A nanobody against a bacterial fructose PTS IIA component

Target, the IIA component of a bacterial phosphotransferase system (PTS), fructose subfamily: MGMADMIDERLVSFGLDVTNKEDAIRKICKMMYDAGKVSSYEDYLQGVKDRELEFETGMGNGIAIPHCKGGCVKEAAFTLVKLNQKIEWGSLDGEPVDYVIMLAAPNTADNVHLKMLSSLAVGLMDDDFREALKDATDVDQIIDIFKSKKEE

Starting nanobody (VHH): DVQLVESGGGLVQPGGSLRLSCAASGFTLSRYSTGWFRQAPGKEREFIGAIDRFFDFTFYAVSEKGRFTISRDNSKNTLYLQMNSLRPEDTAVYYCAAGPFLTEDAGGWTYWGQGTLVTVSS

A model of the two together, with the target as the first chain:
């Protein structure tokens, strides 16, 4: 199973309007809930916010990776969300964020799925992969980008 | 001032056990993916395993599963490697590393210790 098989079109957005970091987290957590990935919007949102308080998840190069592993998560999932605004997130490089990859993991997730989610973050350090994702305009392009990248 | 300092290496007999420590200063280990590599004479640095920063799961290289255990004590800001059933081919310099992401590729890690030598010999 590769990362491309985990792509859920309901968790992909090519332009989400947000006002700030908290608004982005709320809206993207709602995407997880509406897609059936989490059993409680409120519990998942609180889990993501609690994890963000431990350390801010702005990774640099315009990317944020908010995340939560918890009992309310039904299955491993990630979002691919391009923001219409650049917003302050507390990034490692001091730059604002305009692309959000939210990670969700159930407490029952095996290490293979957890490693696949972590490997996505590693791929984002590749300039070509990151820019292709940011430039994509439909889900078929996203799938092609993931299939062209070595997922092992 | 960021530092990783390994300790606990030494000479051990085949079949023996050894516990390595990696003390971090200048940063909080739990905010990073943290792991262990080793380098045997004449070989490239080899991934042993790591704890992921996102979900705190521990991932081991397939060849090391079952003999080695990685743990972290956040109150001491220290990473550990417990090695059991040691064999002569485990002789190597052992390095701890910290970085933003868990990867088997040594080039993806930001901070490294200077290493501690483990020699397995009768």
């Amino acid at each position: 199973m590769g990362m491309a098989d985990m792509i859920d079109e309901r968790l992909v957005s090519f332009g989400l309007d947000v006002t700030n970091k908290e608004d982005a987290i709320r809206k993207i957590c709602k995407m997880m809930y509406d897609a059936g990935k989490v059993s409680s919007y409120e519990d998942y949102l609180q889990g993501v916010k609690d994890r963000e308080l431990e350390f801010e998840t702005g990774m640099g190069n315009g990317i944020a990776i908010p995340h939560c592993k918890g009992g309310c998560v039904k299955e491993a999932a990630f979002t691919l969300v391009k923001l219409n605004q650049k917003i302050e997130w507390g990034s490692l490089d001091g730059e604002p964020v305009d692309y959000v990859i939210m990670l969700a993991a159930p407490n029952t997730a095996d290490n293979v799925h957890l490693k696949m989610l972590s490997s996505l973050a590693v791929g984002l350090m590749d300039d070509d992969f990151r820019e292709a994702l940011k430039d994509a305009t439909d889900v078929d392009q996203i799938i092609d980008i993931f299939k062209s990248k070595k997922e092992e | 001032d960021v530092q990783l300092v390994e300790s606990g290496g030494g000479l051990v007999q085949p079949g023996g056990s050894l516990r390595l420590s990696c003390a971090a200063s200048g940063f909080t280990l739990s905010r990073y993916s943290t792991g262990w590599f080793r380098q045997a004479p004449g070989k490239e640095r080899e991934f042993i395993g790591a704890i992921d920063r996102f979900f705190d799961f521990t991932f081991y290289a397939v060849s090391e599963k079952g003999r080695f255990t990685i743990s972290r004590d956040n109150s001491k800001n220290t990473l550990y490697l417990q090695m059991n059933s040691l064999r002569p081919e485990d002789t190597a310099v052992y390095y701890c590393a910290a970085g933003p992401f868990l990867t088997e590729d040594a080039g993806g890690w930001t901070y490294w210790g200077q290493g501690t030598l483990v020699t397995v010999s009768s």

The site centres on a largely nonpolar patch formed by target Ile65, His67, Leu103 and Ala105. It is bordered by a helical stretch from Asn111 to Met125, by Arg51 and Glu54, and by loops carrying Phe55, Met59 and Leu92. The binder covers the centre with CDR2, while CDR1 and CDR3 reach the margins. Both chains are numbered sequentially, without an antibody numbering scheme. All structures and binding outcomes here come from computational prediction, and none is measured.

1. The paired swaps F54Y and F57R are predicted to diminish binding. In the starting design, binder Phe54 rests against target Ile65, His67, Leu103 and Ala121, and binder Phe57 against target Leu114 and Lys115. The variant cannot be placed reliably, so its contacts offer no explanation. The starting sequence remains the working design, on which the next swaps are made.

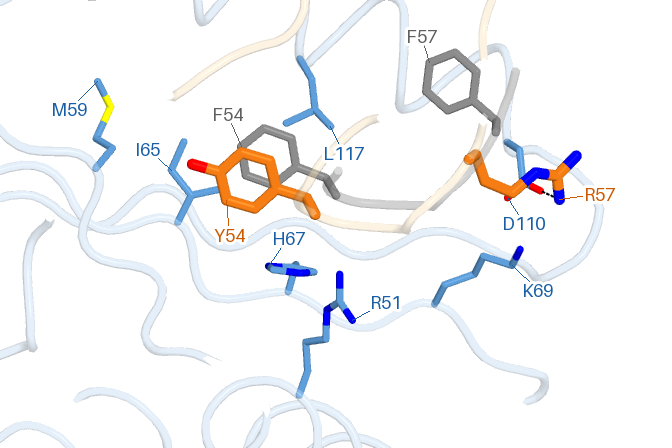
F54Y and F57R near target Ile65, His67 and Leu117, with old side chains gray, new ones orange and target residues blue. Throughout, dashed lines are the polar contacts of just the one model drawn; only those that persist from model to model count as bonds in the text.

2. F54I leaves predicted binding about the same and is not kept. Isoleucine preserves the contacts with target Arg51, Ile65 and His67, trades Leu103 and Ala121 for Ser118, and adds a backbone hydrogen bond to His67. An aromatic ring appears unnecessary here.

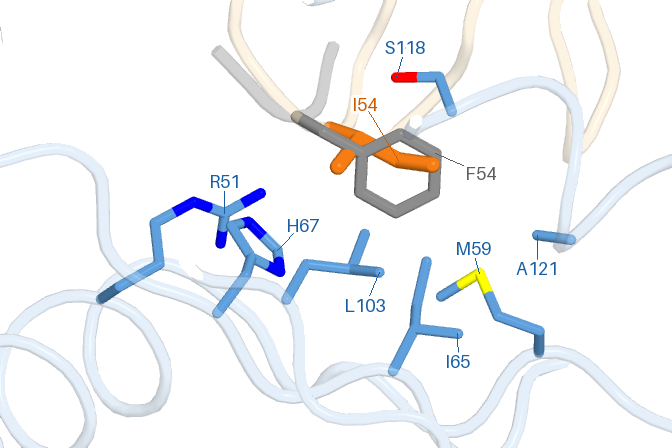
F54I among target Ile65, His67, Leu103 and Ser118.

3. The predicted effect of L29I, in CDR1, is neutral. Neither side chain engages the target steadily, and contacts gained elsewhere with target Met59 and Ser118 bring no evident benefit. Leucine stays.

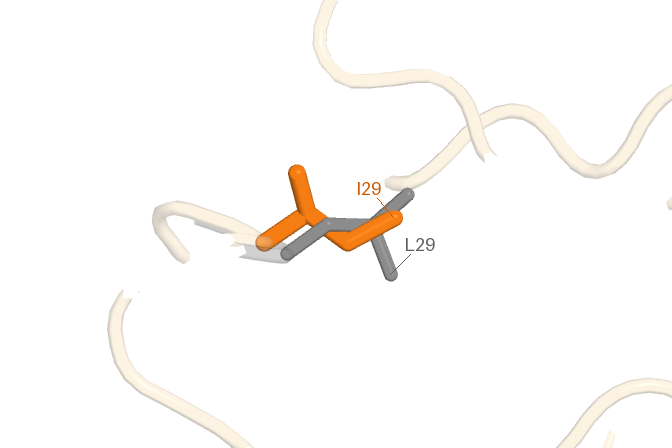
L29I, with no target residue near enough to draw.

4. F59R makes little difference to predicted binding. Binder Phe59 leans on target Lys115, whereas arginine hydrogen-bonds to target Ser119 and the Glu152 backbone. Losses elsewhere may offset this, as binder Arg31 gives up its bond to target Glu54 and binder Phe101 leaves target Ala121 and Met125. The working design is unchanged.

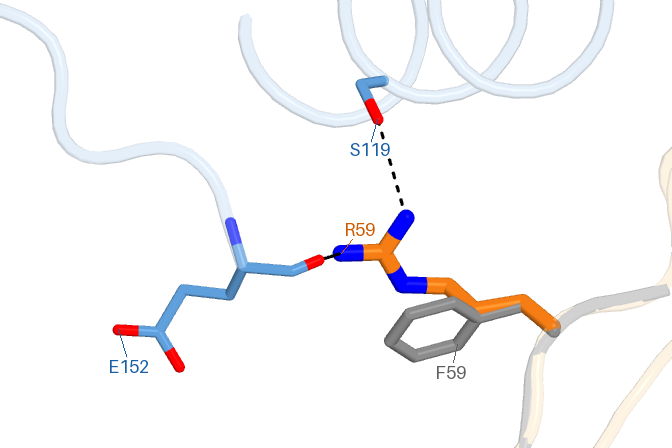
F59R beside target Ser119 and Glu152, with the old binder laid onto the new pose.

5. Together, R53T and F54L have no clear predicted effect and are set aside. Binder Arg53 has a backbone bond to target Arg51 and lies against target Phe55, but threonine only grazes them. Binder Leu54 exchanges the former ring contacts for target Ser118 and a backbone bond to target His67, suggesting that this loop can settle in more than one way.

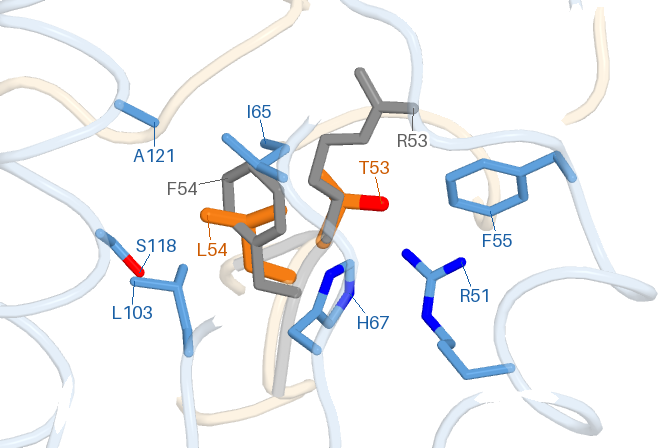
R53T and F54L near target Arg51, Phe55, His67 and Ser118.

6. F54Y alone is predicted to be neutral and is not adopted. Tyrosine still meets target Ile65, His67 and Ala121, though the Leu103 contact and backbone bond to Arg51 lapse. This tolerance points to F57R, alone or in combination, as the liability in design 1, perhaps because it brings positive charge toward target Lys115.

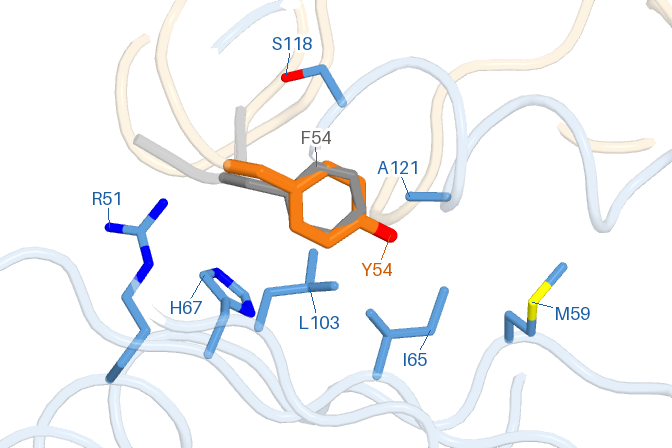
F54Y among target Ile65, His67 and Ala121.

7. Combining F54I with F57Y is predicted to boost binding, and both enter the working design. Binder Ile54 sits against target Ile65, His67 and Leu103. Binder Tyr57 keeps its predecessor's contacts with target Leu114 and Lys115 and also reaches Ser118. Since F54I alone is neutral, the gain probably comes from tyrosine or from the pairing; a ring with a polar tip may suit this partly polar helix face.

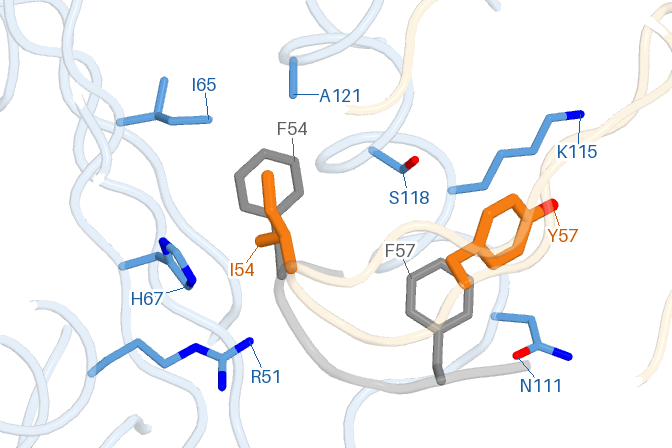
F54I and F57Y beside target Ile65, His67, Lys115 and Ser118.

8. For R53G with P100R, the predicted effect is positive, and both are carried forward. Glycine retains the backbone bond to target Arg51 while giving up contact with target Phe55. In CDR3, where proline touches only target Leu92, arginine lies against both Leu92 and Phe55 and hydrogen-bonds to the backbone of target Glu56 and Gly90. Binder Arg31 also gains a salt bridge to target Glu54. Removing one arginine may make room for the other, but neither swap is tested alone.

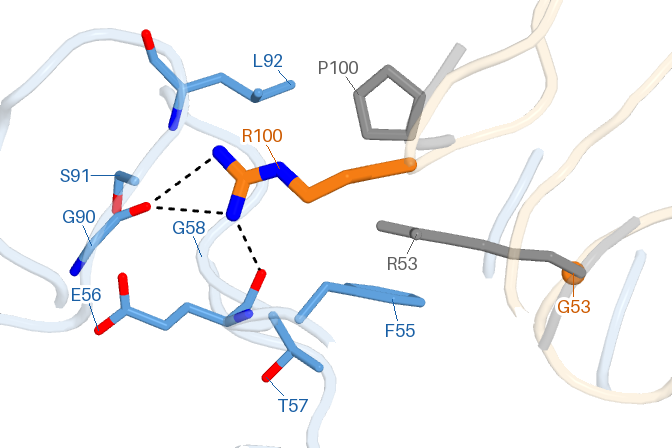
R53G and P100R near target Phe55, Glu56, Gly90 and Leu92.

9. L102A is predicted to diminish binding sharply. Binder Leu102 presses against target Val122, which alanine scarcely reaches, and contacts with target Arg51, Cys68 and Ser118 are lost elsewhere. Leucine is retained; its nonpolar bulk probably helps seat the binder on the helix.

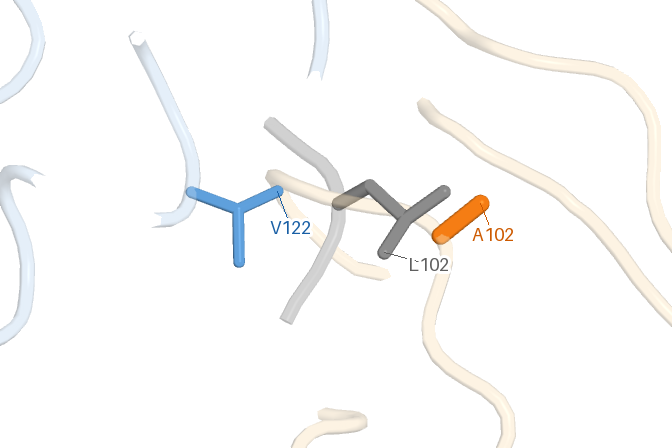
L102A opposite target Val122.

10. F101S with L102F has a strongly negative predicted effect and is discarded. In the working design, binder Phe101 spreads across target Phe55, Thr57, Gly58, Met59, Ile65, Leu92 and Met125. The variant has no dependable placement. Serine would plausibly leave that surface uncovered, although the larger residue at binder position 102 may also contribute.

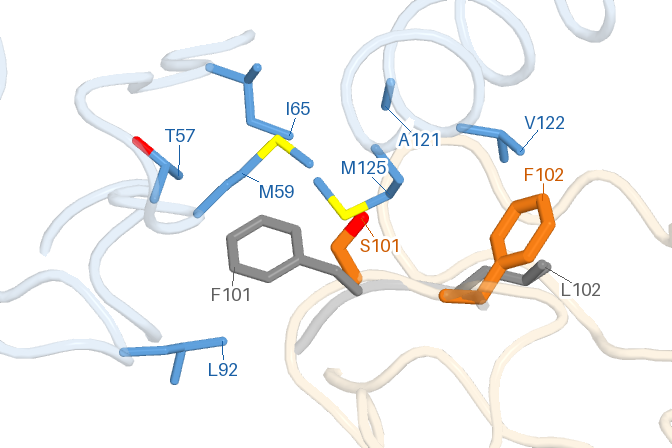
F101S and L102F near target Met59, Leu92, Val122 and Met125.

11. F59R, applied to the present working design, is predicted to boost binding and is kept. Ring contacts with target Ser118, Ser119 and Val122 give way to a hydrogen bond with Ser119, while binder Tyr57 picks up target Ser118. The same swap is neutral in design 4, so its value seems to depend on the swaps adopted since.

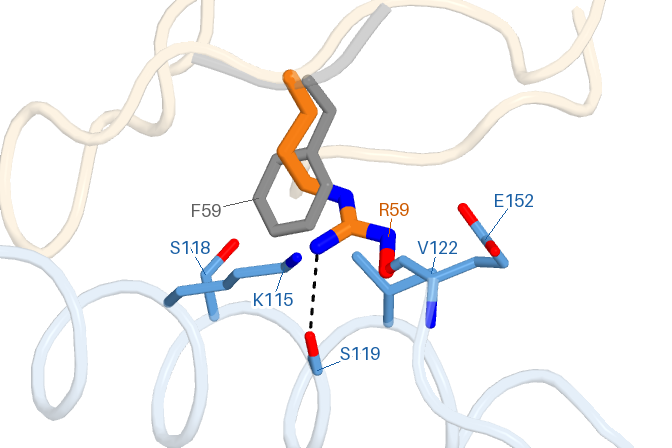
F59R alongside target Ser118, Ser119 and Val122.

12. With R31N, predicted binding holds about level. Asparagine keeps the backbone bond to target Arg51 but loses the salt bridge to target Glu54. It also removes a positive charge close to Arg51, so lost attraction and relieved repulsion may cancel. The working design keeps arginine.

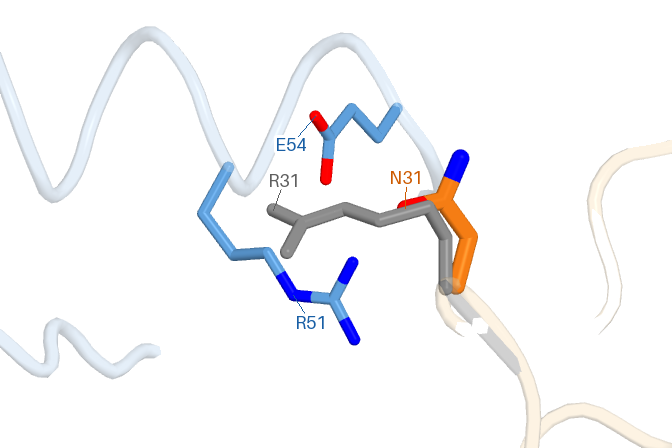
R31N beside target Arg51 and Glu54.

13. G53W and Y57L are together predicted to diminish binding greatly, and neither is retained. Tryptophan adds contacts with target Phe55, Met59, Ile65 and His67, but the binder shifts and its Arg31 loses the salt bridge to target Glu54. Binder Leu57 lacks tyrosine's contact with target Ser118. Crowding at position 53, loss of the ring at 57, or both could be responsible.

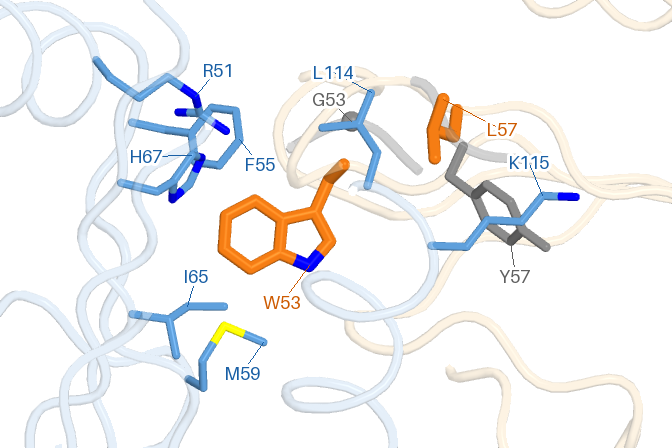
G53W and Y57L near target Phe55, His67, Leu114 and Lys115.

14. The predicted effect of T110R, in CDR3, is positive, and it joins the working design. Neither threonine nor arginine makes lasting contact with the target. Elsewhere, binder Ile54 gains target Ile65, and binder Phe55 gains target His67 and Cys68. The benefit may be indirect, but the contacts do not show how it arises.

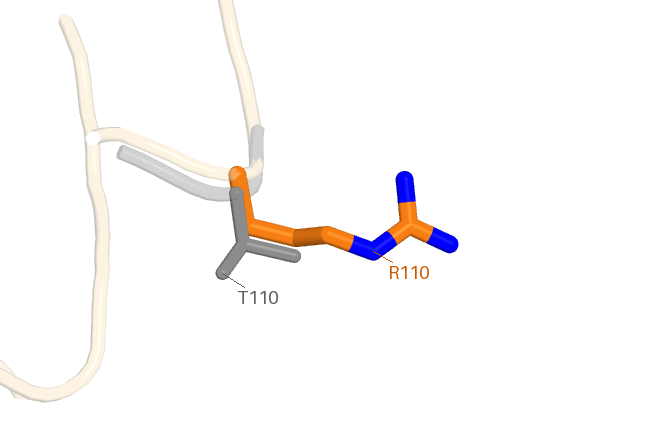
T110R, with no target residue within drawing range.

15. I54H has a large negative predicted effect, so isoleucine stays. Histidine hydrogen-bonds to target His67 and touches target Phe55 but leaves Leu103, while the neighbouring binder Phe55 loses target Cys68 and Ala104. Since phenylalanine and tyrosine are tolerated in earlier designs, ring size is an unlikely cause. The more polar imidazole may be costly to bury here.

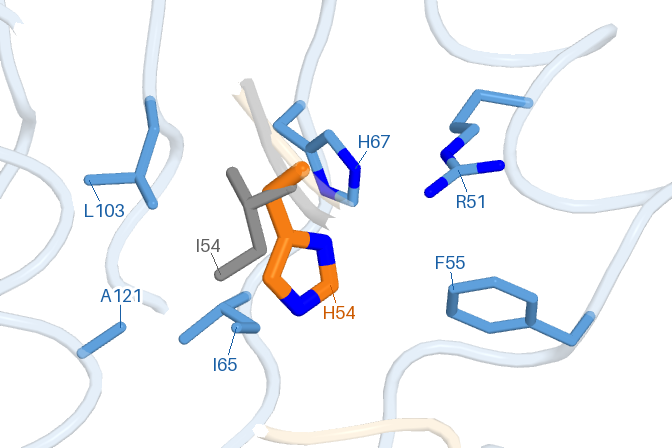
I54H among target Phe55, Ile65, His67 and Leu103.

16. Y57W is predicted to diminish binding markedly and is dropped. Tryptophan keeps target Lys115 and Ser118 but meets Asn111 in place of Leu114, and binder Phe55 again loses target Cys68 and Ala104. The larger ring may disturb the seating of CDR2.

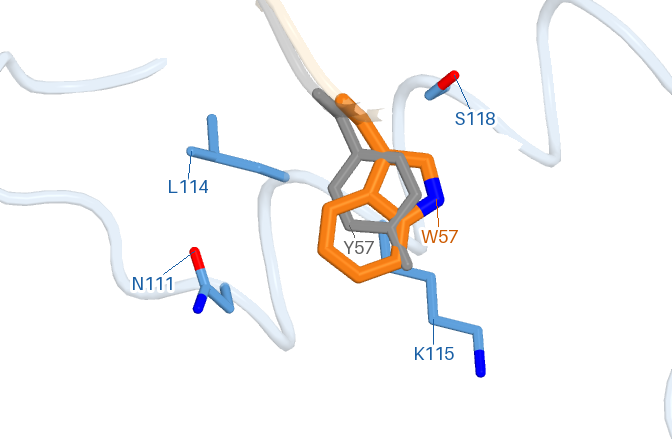
Y57W against target Asn111, Leu114, Lys115 and Ser118.

17. For D52E with F55M, the predicted effect is strongly negative, and the working design stands. Glutamate preserves the hydrogen bond to target Ser118. Methionine keeps target His67, Leu103, Leu114 and Leu117 and adds Ser118, but loses Cys68, Lys69, Ala104 and Ala105. Reduced coverage of the strands is a plausible cause, though the longer acid may share responsibility.

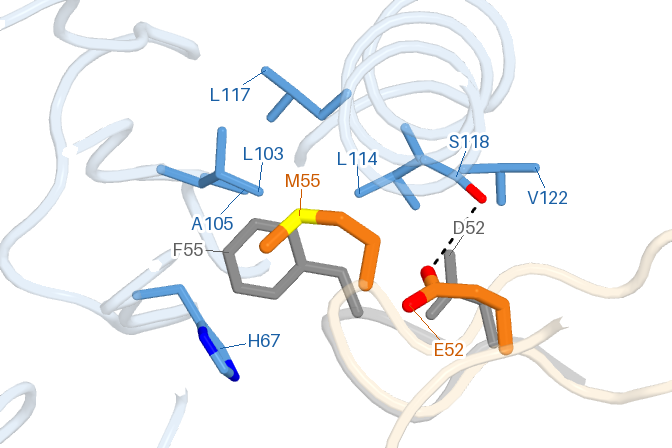
D52E and F55M near target His67, Leu103, Leu117 and Ser118.

18. R31Y with Y57F is predicted to diminish binding and is not kept. Binder Tyr31 still touches target Glu54 but cannot form the salt bridge, while binder Phe57 meets the same target residues as tyrosine. Losing that bridge is tolerated in design 12, so the missing hydroxyl at position 57 may matter, in keeping with design 7, but the pair leaves this unresolved.

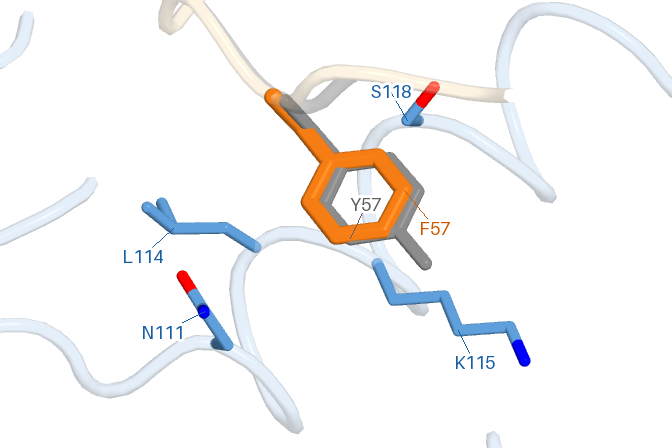
Y57F beside target Leu114, Lys115 and Ser118.

The best overall is design 14, which carries R53G, F54I, F57Y, F59R, P100R and T110R. It is predicted to bind far better than the start, and its interface is modelled with confidence.

Its sequence: DVQLVESGGGLVQPGGSLRLSCAASGFTLSRYSTGWFRQAPGKEREFIGAIDGIFDYTRYAVSEKGRFTISRDNSKNTLYLQMNSLRPEDTAVYYCAAGRFLTEDAGGWRYWGQGTLVTVSS

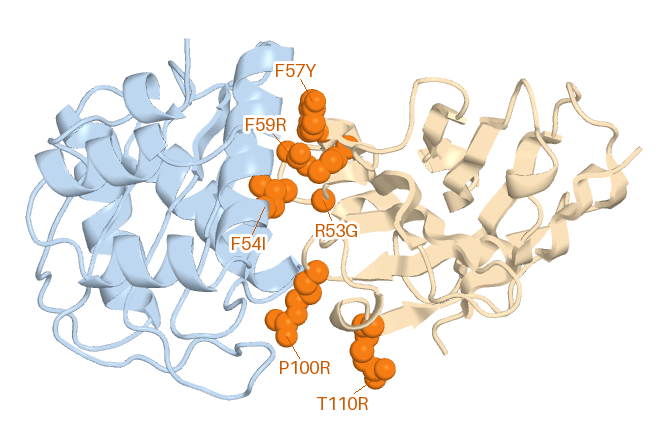
The whole final complex, with the target pale blue, the binder pale orange and side chains that differ from the start as orange spheres.

Against this target, the predictions favor a nonpolar core with polar contacts around it. Binder Phe55 covers the strands around target His67 and Leu103, supported by a hydrophobic residue such as isoleucine at position 54. Binder Phe101 covers the loops around target Met59 and Leu92, and binder Leu102 supplies the reach to target Val122. Along the helix, the favored binder residues are Tyr57, Asp52 bonding to target Ser118 and, in this background, Arg59 bonding to target Ser119. On the loop side, binder Gly53 and Arg100 are favored as a pair, with the arginine bonding to the target backbone. Binder Arg110 helps without steady contact, while position 31 accepts asparagine as well as arginine.

The predictions disfavor histidine at binder position 54, tryptophan at 57 and alanine at 102. On the weaker evidence of paired swaps, they also argue against tryptophan at 53, arginine or leucine at 57, and giving up the rings at 55 and 101.